Side-chain changes in a minibinder against a hemerythrin-like protein

The target was a hemerythrin-like domain-containing protein from Alphaproteobacteria. The site was a largely helical surface on which several arginines lay among polar, aromatic and small residues. All structures and binding effects described here came from computation, and none was measured.

Target sequence: MQWSQQMSVGIPEIDDDHKQLIRVINRLEADANDETRLHALRQSLRGLQRYAEFHFAREERVMAACDYPGLDEHKTEHRDFVARIAELNRRLAENPDHATSEVNDALLSFLKDWLTHHILIEDKAYQPYAEESPAAREAAKSFQAAEIWWGQ

Starting binder, 92 residues: MNFKELKEMSQLLAARSKELLKERDFEEFMEVYDQAAFFYMLISDTLADDEKEMKENGEELTEEYLQSVKDREAIGAELQRLMAEYERKKRQ

Modelled complex:
Amino acid sequence: MQWSQQMSVGIPEIDDDHKQLIRVINRLEADANDETRLHALRQSLRGLQRYAEFHFAREERVMAACDYPGLDEHKTEHRDFVARIAELNRRLAENPDHATSEVNDALLSFLKDWLTHHILIEDKAYQPYAEESPAAREAAKSFQAAEIWWGQ
Amino acid sequence: MNFKELKEMSQLLAARSKELLKERDFEEFMEVYDQAAFFYMLISDTLADDEKEMKENGEELTEEYLQSVKDREAIGAELQRLMAEYERKKRQ
């Protein structure tokens, strides 16, 4: 999966988040079916959940700051994705040796299709509201990781 | 996340895992440590891409890039130290 300029939502912090999410999915794909990478697969899946939580919280602040009318529906998409990844990580905590069987073609296709639709459809829908909003741009810049991990 | 955000996240998670290690909460230590290692991995990938881009453009490595490499090395050394301490404490 490759980032392209078409994916830009006009907010550098969000675009950077999307580029990193693409990198994580590509790493999962590169390590899939490799028993010598079993620990790295588990690390990347746990990290994917944490990165998604960070990124979605930033997006939701951006959307709120520009009064995007689709915010509640967009939040639902975010919750559903995180819940699915969290359940996968819960299963792997119980059976850590199953990472190469859980990171399979079906999961990789789901992650790629979900992220592609999320960026090009869901996030592009808020772009006209956010990219010209000083409040939305400030919300993206001022967002701090500590707010998610220890304060939310 | 840009490099500064990735560095801060990895450092915060490493510090949290160090506290869990003092408390001997080994299960939660591994959970948090793996997340710190994940952000360390993203730092490494980001720097590798930056280096590749500079070489393809015929540019010299910047002082900012060279400092970022040193910062990554420091994070990696701390993660290695935490894992070694975990293994030692786990045997006690």
């Amino acid at each position: 999966m490759q980032w392209s300029q078409q994916m830009s939502v006009g907010i550098p912090e969000i675009d950077d988040d999307h580029k990193q999410l693409i990198r994580v999915i590509n790493r999962l794909e590169a390590d899939a079916n490799d028993e010598t990478r079993l620990h790295a697969l588990r690390q990347s899946l746990r990290g994917l959940q944490r990165y998604a939580e960070f990124h979605f919280a930033r997006e939701e602040r951006v959307m709120a700051a520009c009064d995007y009318p689709g915010l509640d529906e967009h939040k639902t998409e975010h919750r559903d994705f995180v819940a699915r990844i969290a359940e996968l990580n819960r299963r792997l905590a119980e059976n850590p040796d199953h990472a190469t069987s859980e990171v399979n073609d079906a999961l990789l296709s789901f992650l790629k299709d979900w992220l592609t639709h999320h960026i090009l459809i869901e996030d592009k829908a808020y772009q006209p509201y956010a990219e010209e909003s000083p409040a939305a741009r400030e919300a993206a810049k001022s967002f701090q990781a500590a707010e998610i991990w220890w304060g939310q | 996340m840009n490099f500064k955000e990735l560095k801060e996240m990895s450092q915060l998670l490493a510090a949290r895992s160090k506290e869990l290690l003092k408390e001997r909460d080994f299960e939660e230590f591994m959970e948090v440590y793996d997340q710190a290692a994940f952000f360390y991995m993203l730092i490494s990938d980001t720097l590798a891409d930056d280096e590749k881009e500079m070489k393809e453009n015929g540019e010299e490595l910047t002082e900012e890039y060279l400092q970022s490499v040193k910062d990554r090395e420091a994070i990696g050394a701390e993660l290695q130290r935490l894992m070694a301490e975990y293994e030692r404490k786990k045997r006690q």

At the start, binder helix 2 placed Phe38, Phe39 and Leu42 against the target patch around Val24, Gly47 and Tyr51, flanked by salt bridges to target Arg23, Arg27 and Arg46. Helix 1 reached target Phe54, Arg58, Trp149 and Trp150. Each trial changed binder residues in the best design so far, called the parent sequence.

After Leu42→Tyr and Asp49→Tyr, both in helix 2, the binder was predicted to bind far more loosely. Tyr42 kept the leucine's contacts with target Val24 and Tyr51 and added Gln20, while Tyr49 lay against target Arg23 without the former salt bridge. Binder Phe38 also lost target Val24. Crowding or the missing charge may have been responsible, and neither change was kept.

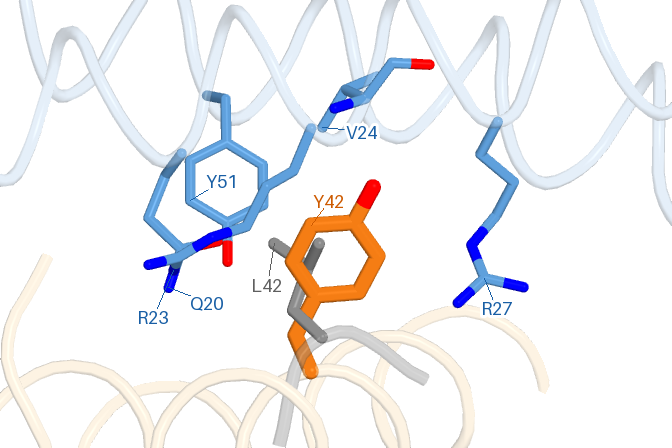
Leu42→Tyr, with the old side chain in gray, the new one in orange, and target Gln20, Arg23, Val24, Arg27 and Tyr51 in blue. Throughout, dashed lines are the polar contacts of just the one model drawn; the text follows the consensus of the predictions, so the two can differ.

Predicted binding after Thr46→Phe, in helix 2, was better than that of the parent sequence. The threonine had hydrogen-bonded to target Gln20 and Arg23, whereas the phenylalanine only grazed Gln20. Elsewhere, binder Met1 gained a backbone hydrogen bond to target Gln20, and binder Leu42 lost target Val24. These contacts did not readily explain the gain. The change was carried forward.

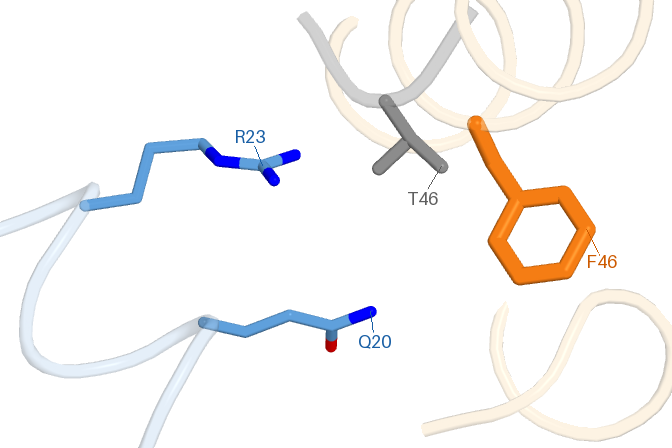
Thr46→Phe beside target Gln20 and Arg23.

Grafting Leu12→Phe in helix 1 and Gln80→Ala in helix 3 onto the parent sequence left its modelled grip about the same. Position 12 traded target Ala145 and Ala146 for Trp149, plausibly an even exchange of nonpolar contact, and position 80 had no lasting contact in either form. The parent sequence was retained.

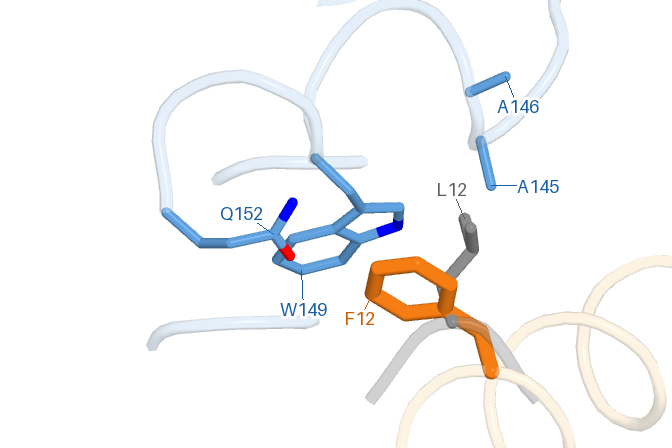
Leu12→Phe with target Ala145, Ala146, Trp149 and Gln152.

Glu5→Asp, in helix 1, pushed computed binding downward. Both side chains touched target Phe54 and formed a salt bridge with Arg58, but the shorter aspartate also sat near the negative charge of target Asp17. Repulsion may have contributed, as may the loss of the hydrogen bond from binder Met1 to target Gln20. The change was dropped.

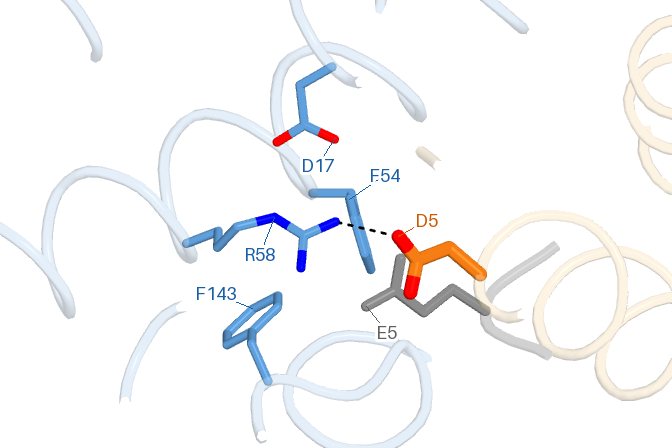
Glu5→Asp among target Asp17, Phe54, Arg58 and Phe143.

There was reason to expect that Phe38→Thr with Leu42→His made binding much weaker. Phe38 had spanned target Val24, Gln43, Ser44 and Gly47, of which the threonine reached only Gln43 and Gly47. His42 still met target Tyr51. Smaller or more polar residues in the middle of helix 2 probably covered this patch less well, and the pair was discarded.

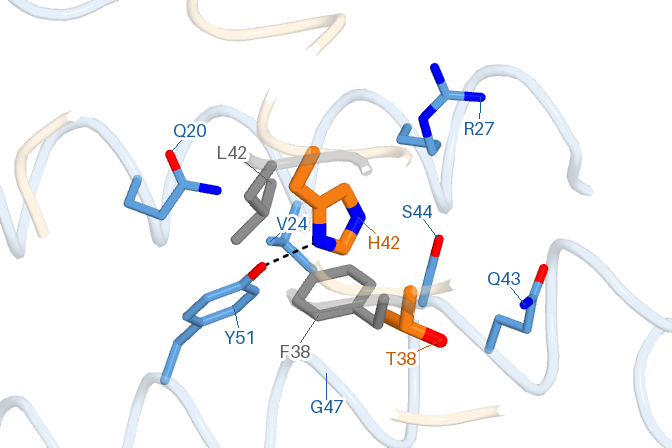
Phe38→Thr and Leu42→His facing target Val24, Gln43, Ser44, Gly47 and Tyr51.

After Phe38→Leu and Met41→Ile, the binder was expected to hold the target more loosely. Leu38 retained target Val24, Ser44 and Gly47 but lost Gln43. Met41 had rested against target Arg27, whereas the isoleucine only brushed Arg27 and Gln43. Both replacements were hydrophobic, which suggested that shape and reach also mattered on helix 2. Neither was adopted.

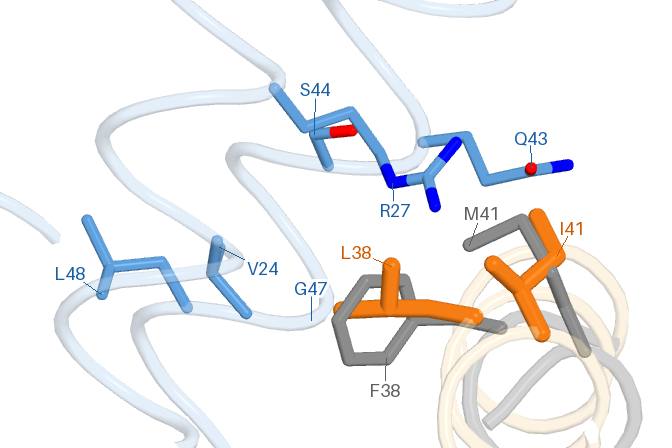
Phe38→Leu and Met41→Ile with target Val24, Arg27, Gln43, Ser44 and Gly47.

Computed binding after Met1→Trp, in the N-terminal loop, and Glu31→Phe, in helix 2, was far worse than that of the parent sequence. Met1 had touched target Tyr51 and Phe54 and made backbone hydrogen bonds to Asp17, Gln20 and Tyr51, while Glu31 had formed a salt bridge with target Arg46. The variant could not be placed reliably on the target, so its contacts were unknown, and it was set aside.

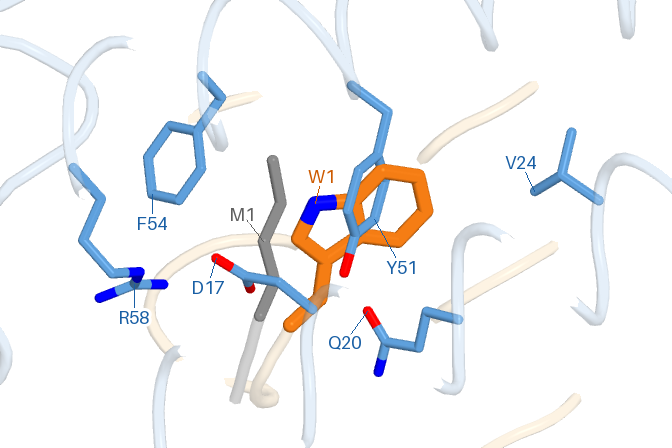
Met1→Trp, overlaid on the earlier design's pose, near target Asp17, Gln20, Tyr51 and Phe54.

Introducing Leu13→Tyr in helix 1, together with the reversion Phe46→Thr, improved the predicted grip. Leu13 had only skimmed target Arg50 and Trp149, whereas the tyrosine settled against Trp149, and Thr46 regained its hydrogen bonds to target Gln20 and Arg23. Binder Glu5, Glu8 and Met9 picked up target Phe143, although binder Gln35 and Phe39 lost target Arg50. Both changes were carried forward. This parent sequence differed from the start only by Tyr13, so the net gain belonged to that residue, perhaps because its ring seated helix 1 better among the target's aromatic side chains.

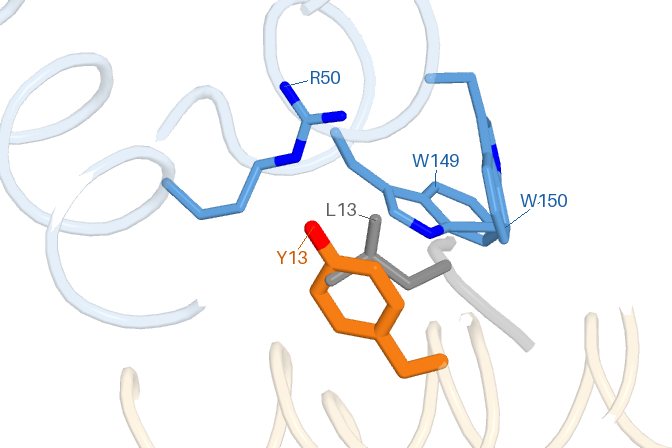
Leu13→Tyr beside target Arg50, Trp149 and Trp150.

Together, Arg16→Tyr and Leu42→Tyr moved modelled binding downward. Arg16, in helix 1, had lain against target Trp149 and Trp150, but its replacement found no steady partner. Position 42 kept target Val24 and shifted from Tyr51 toward Arg23 and Arg27, while binder Thr46 lost its hydrogen bond to target Arg23. Either change could have been costly, and the parent sequence stood.

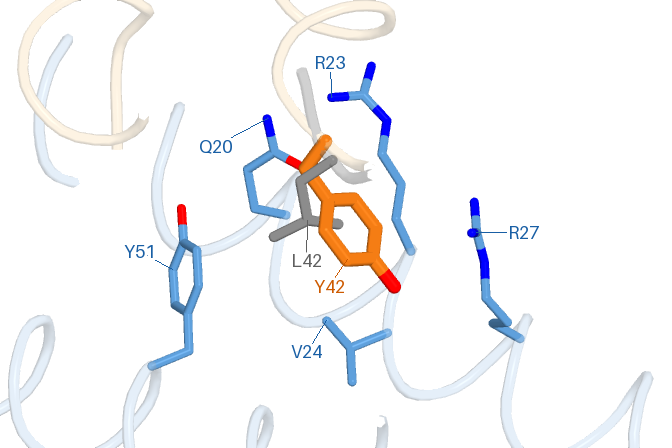
Leu42→Tyr with target Gln20, Arg23, Val24, Arg27 and Tyr51.

Leu6→Phe in helix 1, combined with Asp49→Glu, was expected to make binding much weaker. Phe6 made fuller contact with target Gln20 and Tyr51 than the leucine had, and Glu49 preserved the salt bridge to target Arg23. The contacts did not account for so large a loss. Both changes were rejected.

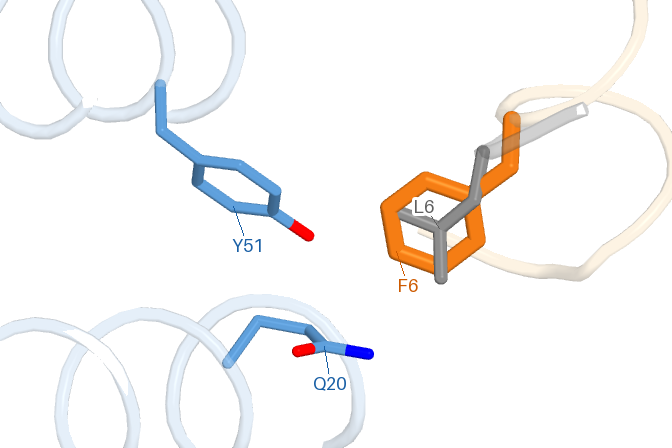
Leu6→Phe next to target Gln20 and Tyr51.

After Glu8→Ile in helix 1 and Asp45→Ala in helix 2, the binder was predicted to bind more tightly. Position 8 gave up its contact with target Phe143, and position 45 exchanged a salt bridge with target Arg27 for contact with Arg23. Binder Glu5, Leu6 and Tyr13 gained target Phe54, Gln20 and Arg50, respectively, while binder Met1 and Met9 lost some contacts. The helices may have settled more favorably, but the individual effects could not be separated. Both changes were carried forward.

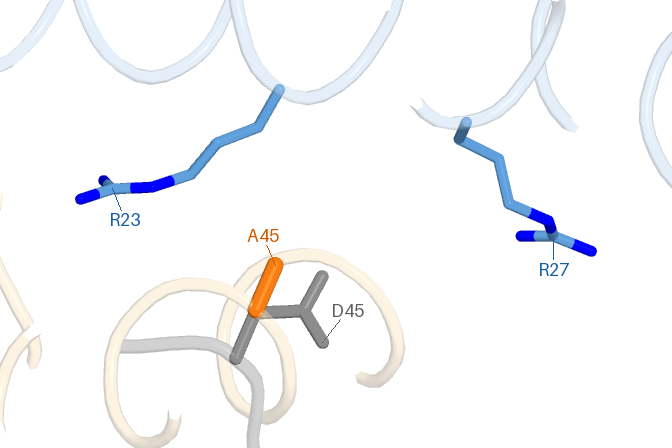
Asp45→Ala with target Arg23 and Arg27.

Modelled binding after Glu5→Pro and Met9→Arg was far below that of the parent sequence. Glu5 had paired with target Arg58, and Met9 had lain against target Phe54 and Trp150. No dependable arrangement of the new complex emerged. Proline may have disturbed helix 1, and arginine may have fitted poorly where methionine had been. The pair was dropped.

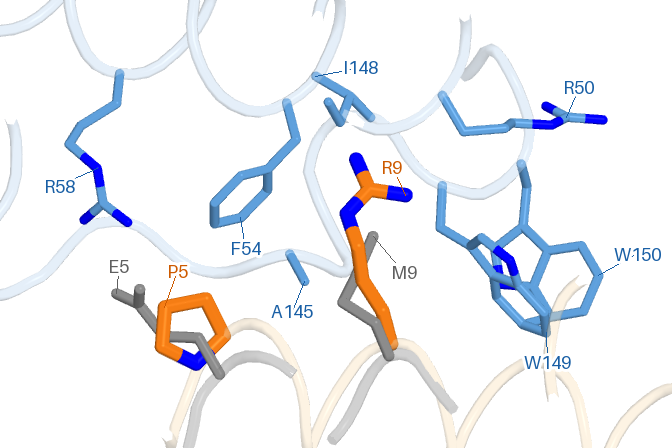
Glu5→Pro and Met9→Arg with target Arg50, Phe54, Arg58, Trp149 and Trp150.

Grafting Glu31→Asp onto the parent sequence left its computed grip essentially unchanged. The aspartate stayed against target Arg46 and added a salt bridge to it, but binder Gln35 lost its hydrogen bond to that residue's backbone, and binder Met1 and Met9 lost target Tyr51 and Phe54, respectively. Gains and losses may have cancelled. Glu31 was retained.

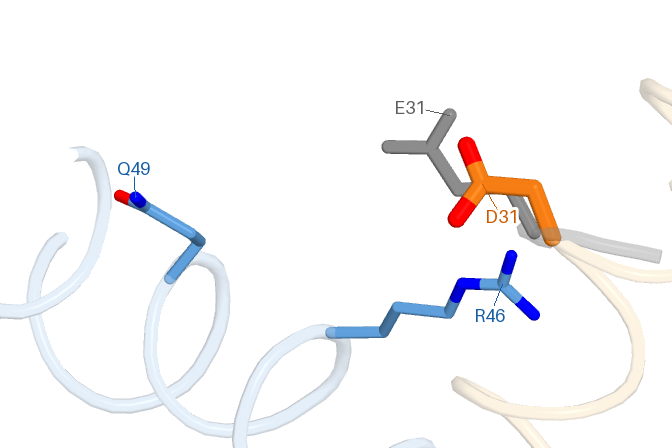
Glu31→Asp beside target Arg46 and Gln49.

Tyr13→Phe had little effect on predicted binding in either direction. The ring kept target Arg50 but lost Trp150, and binder Met9 and Gln35 gave up the same contacts as in the previous trial. The result suggested that the hydroxyl mattered little as long as the ring remained. The parent sequence kept Tyr13.

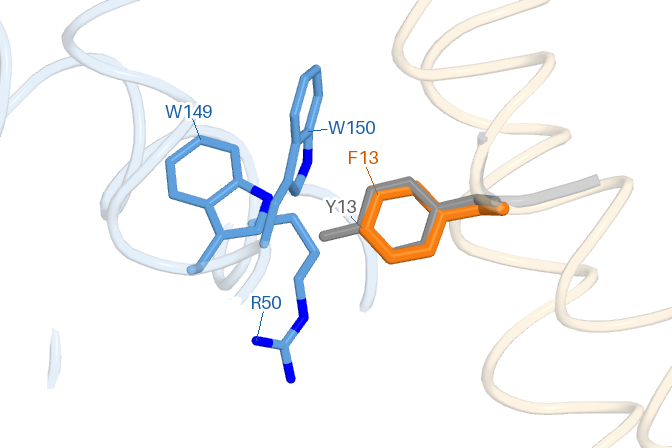
Tyr13→Phe with target Arg50, Trp149 and Trp150.

There was reason to expect that Leu6→Phe with Thr46→Val weakened binding greatly. Phe6 added target Tyr51 to the leucine's contact with Gln20, while Val46, lacking a hydroxyl, lost the hydrogen bonds to target Gln20 and Arg23. Binder Glu5 and Met9 both lost target Phe54. Because Phe46 had earlier done well without those hydrogen bonds, displacement of helix 1 by Phe6 was a plausible cause, though it was never tested alone. Neither change was kept.

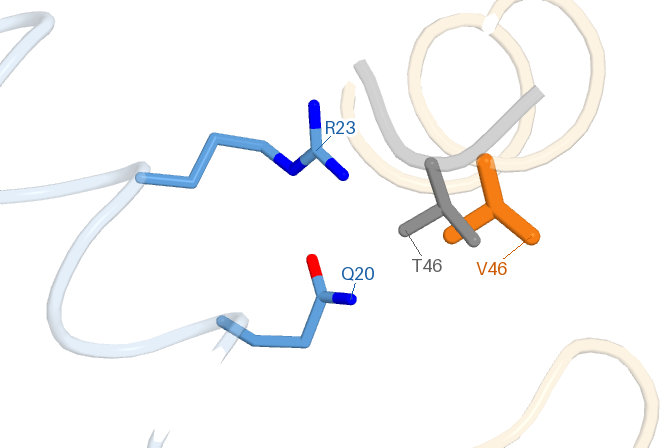
Thr46→Val near target Gln20 and Arg23.

After Phe38→His and Leu42→Ser, the binder was predicted to bind far more loosely. Phe38 had covered target Val24, Gln43, Ser44, Gly47 and Leu48, and Leu42 had touched target Gln20. The variant's position was too uncertain to assign new contacts, but a loss of nonpolar surface on helix 2 was a likely explanation. The pair was discarded.

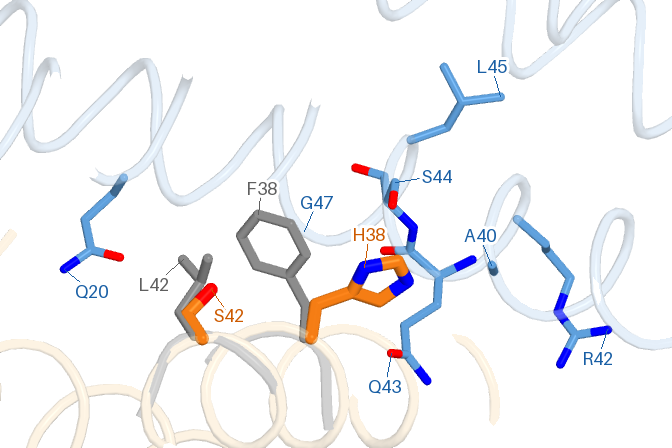
Phe38→His and Leu42→Ser, overlaid on the earlier design's pose, with target Gln20, Gln43, Ser44 and Gly47.

The best design overall carried Glu8→Ile, Leu13→Tyr and Asp45→Ala, and its predicted binding was far better than that of the start.

Final sequence: MNFKELKIMSQLYAARSKELLKERDFEEFMEVYDQAAFFYMLISATLADDEKEMKENGEELTEEYLQSVKDREAIGAELQRLMAEYERKKRQ

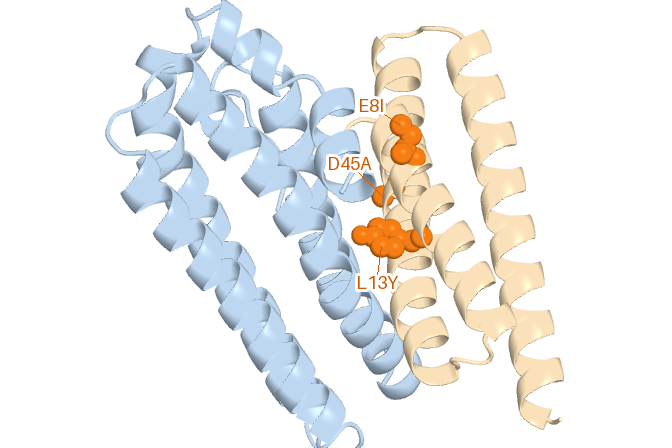
The final complex, with the target in pale blue, the binder in pale orange and the side chains that differ from the start as orange spheres.

Taken together, the predictions favored a nonpolar center on binder helix 2, with phenylalanine at 38 over target Val24, Ser44 and Gly47, methionine at 41 and leucine at 42, although these were only changed in pairs. Around that center, binder Asp34 and Asp49 paired with target arginines, and binder Thr46 hydrogen-bonded to target Gln20 and Arg23, at a position that also accepted phenylalanine. Toward the N-terminus, the predictions favored an aromatic ring at 13 near target Arg50 and Trp150, glutamate over aspartate at 5 opposite target Arg58, and retention of Met1 and Met9 against target Phe54. Either acid served at 31, and Ile8 with Ala45 was preferred to the original acids despite a lost salt bridge. The changes to avoid, each seen only alongside another, were smaller or polar residues at 38, tyrosine or other polar residues at 42, phenylalanine at 6, Trp1 with Phe31, and Pro5 with Arg9.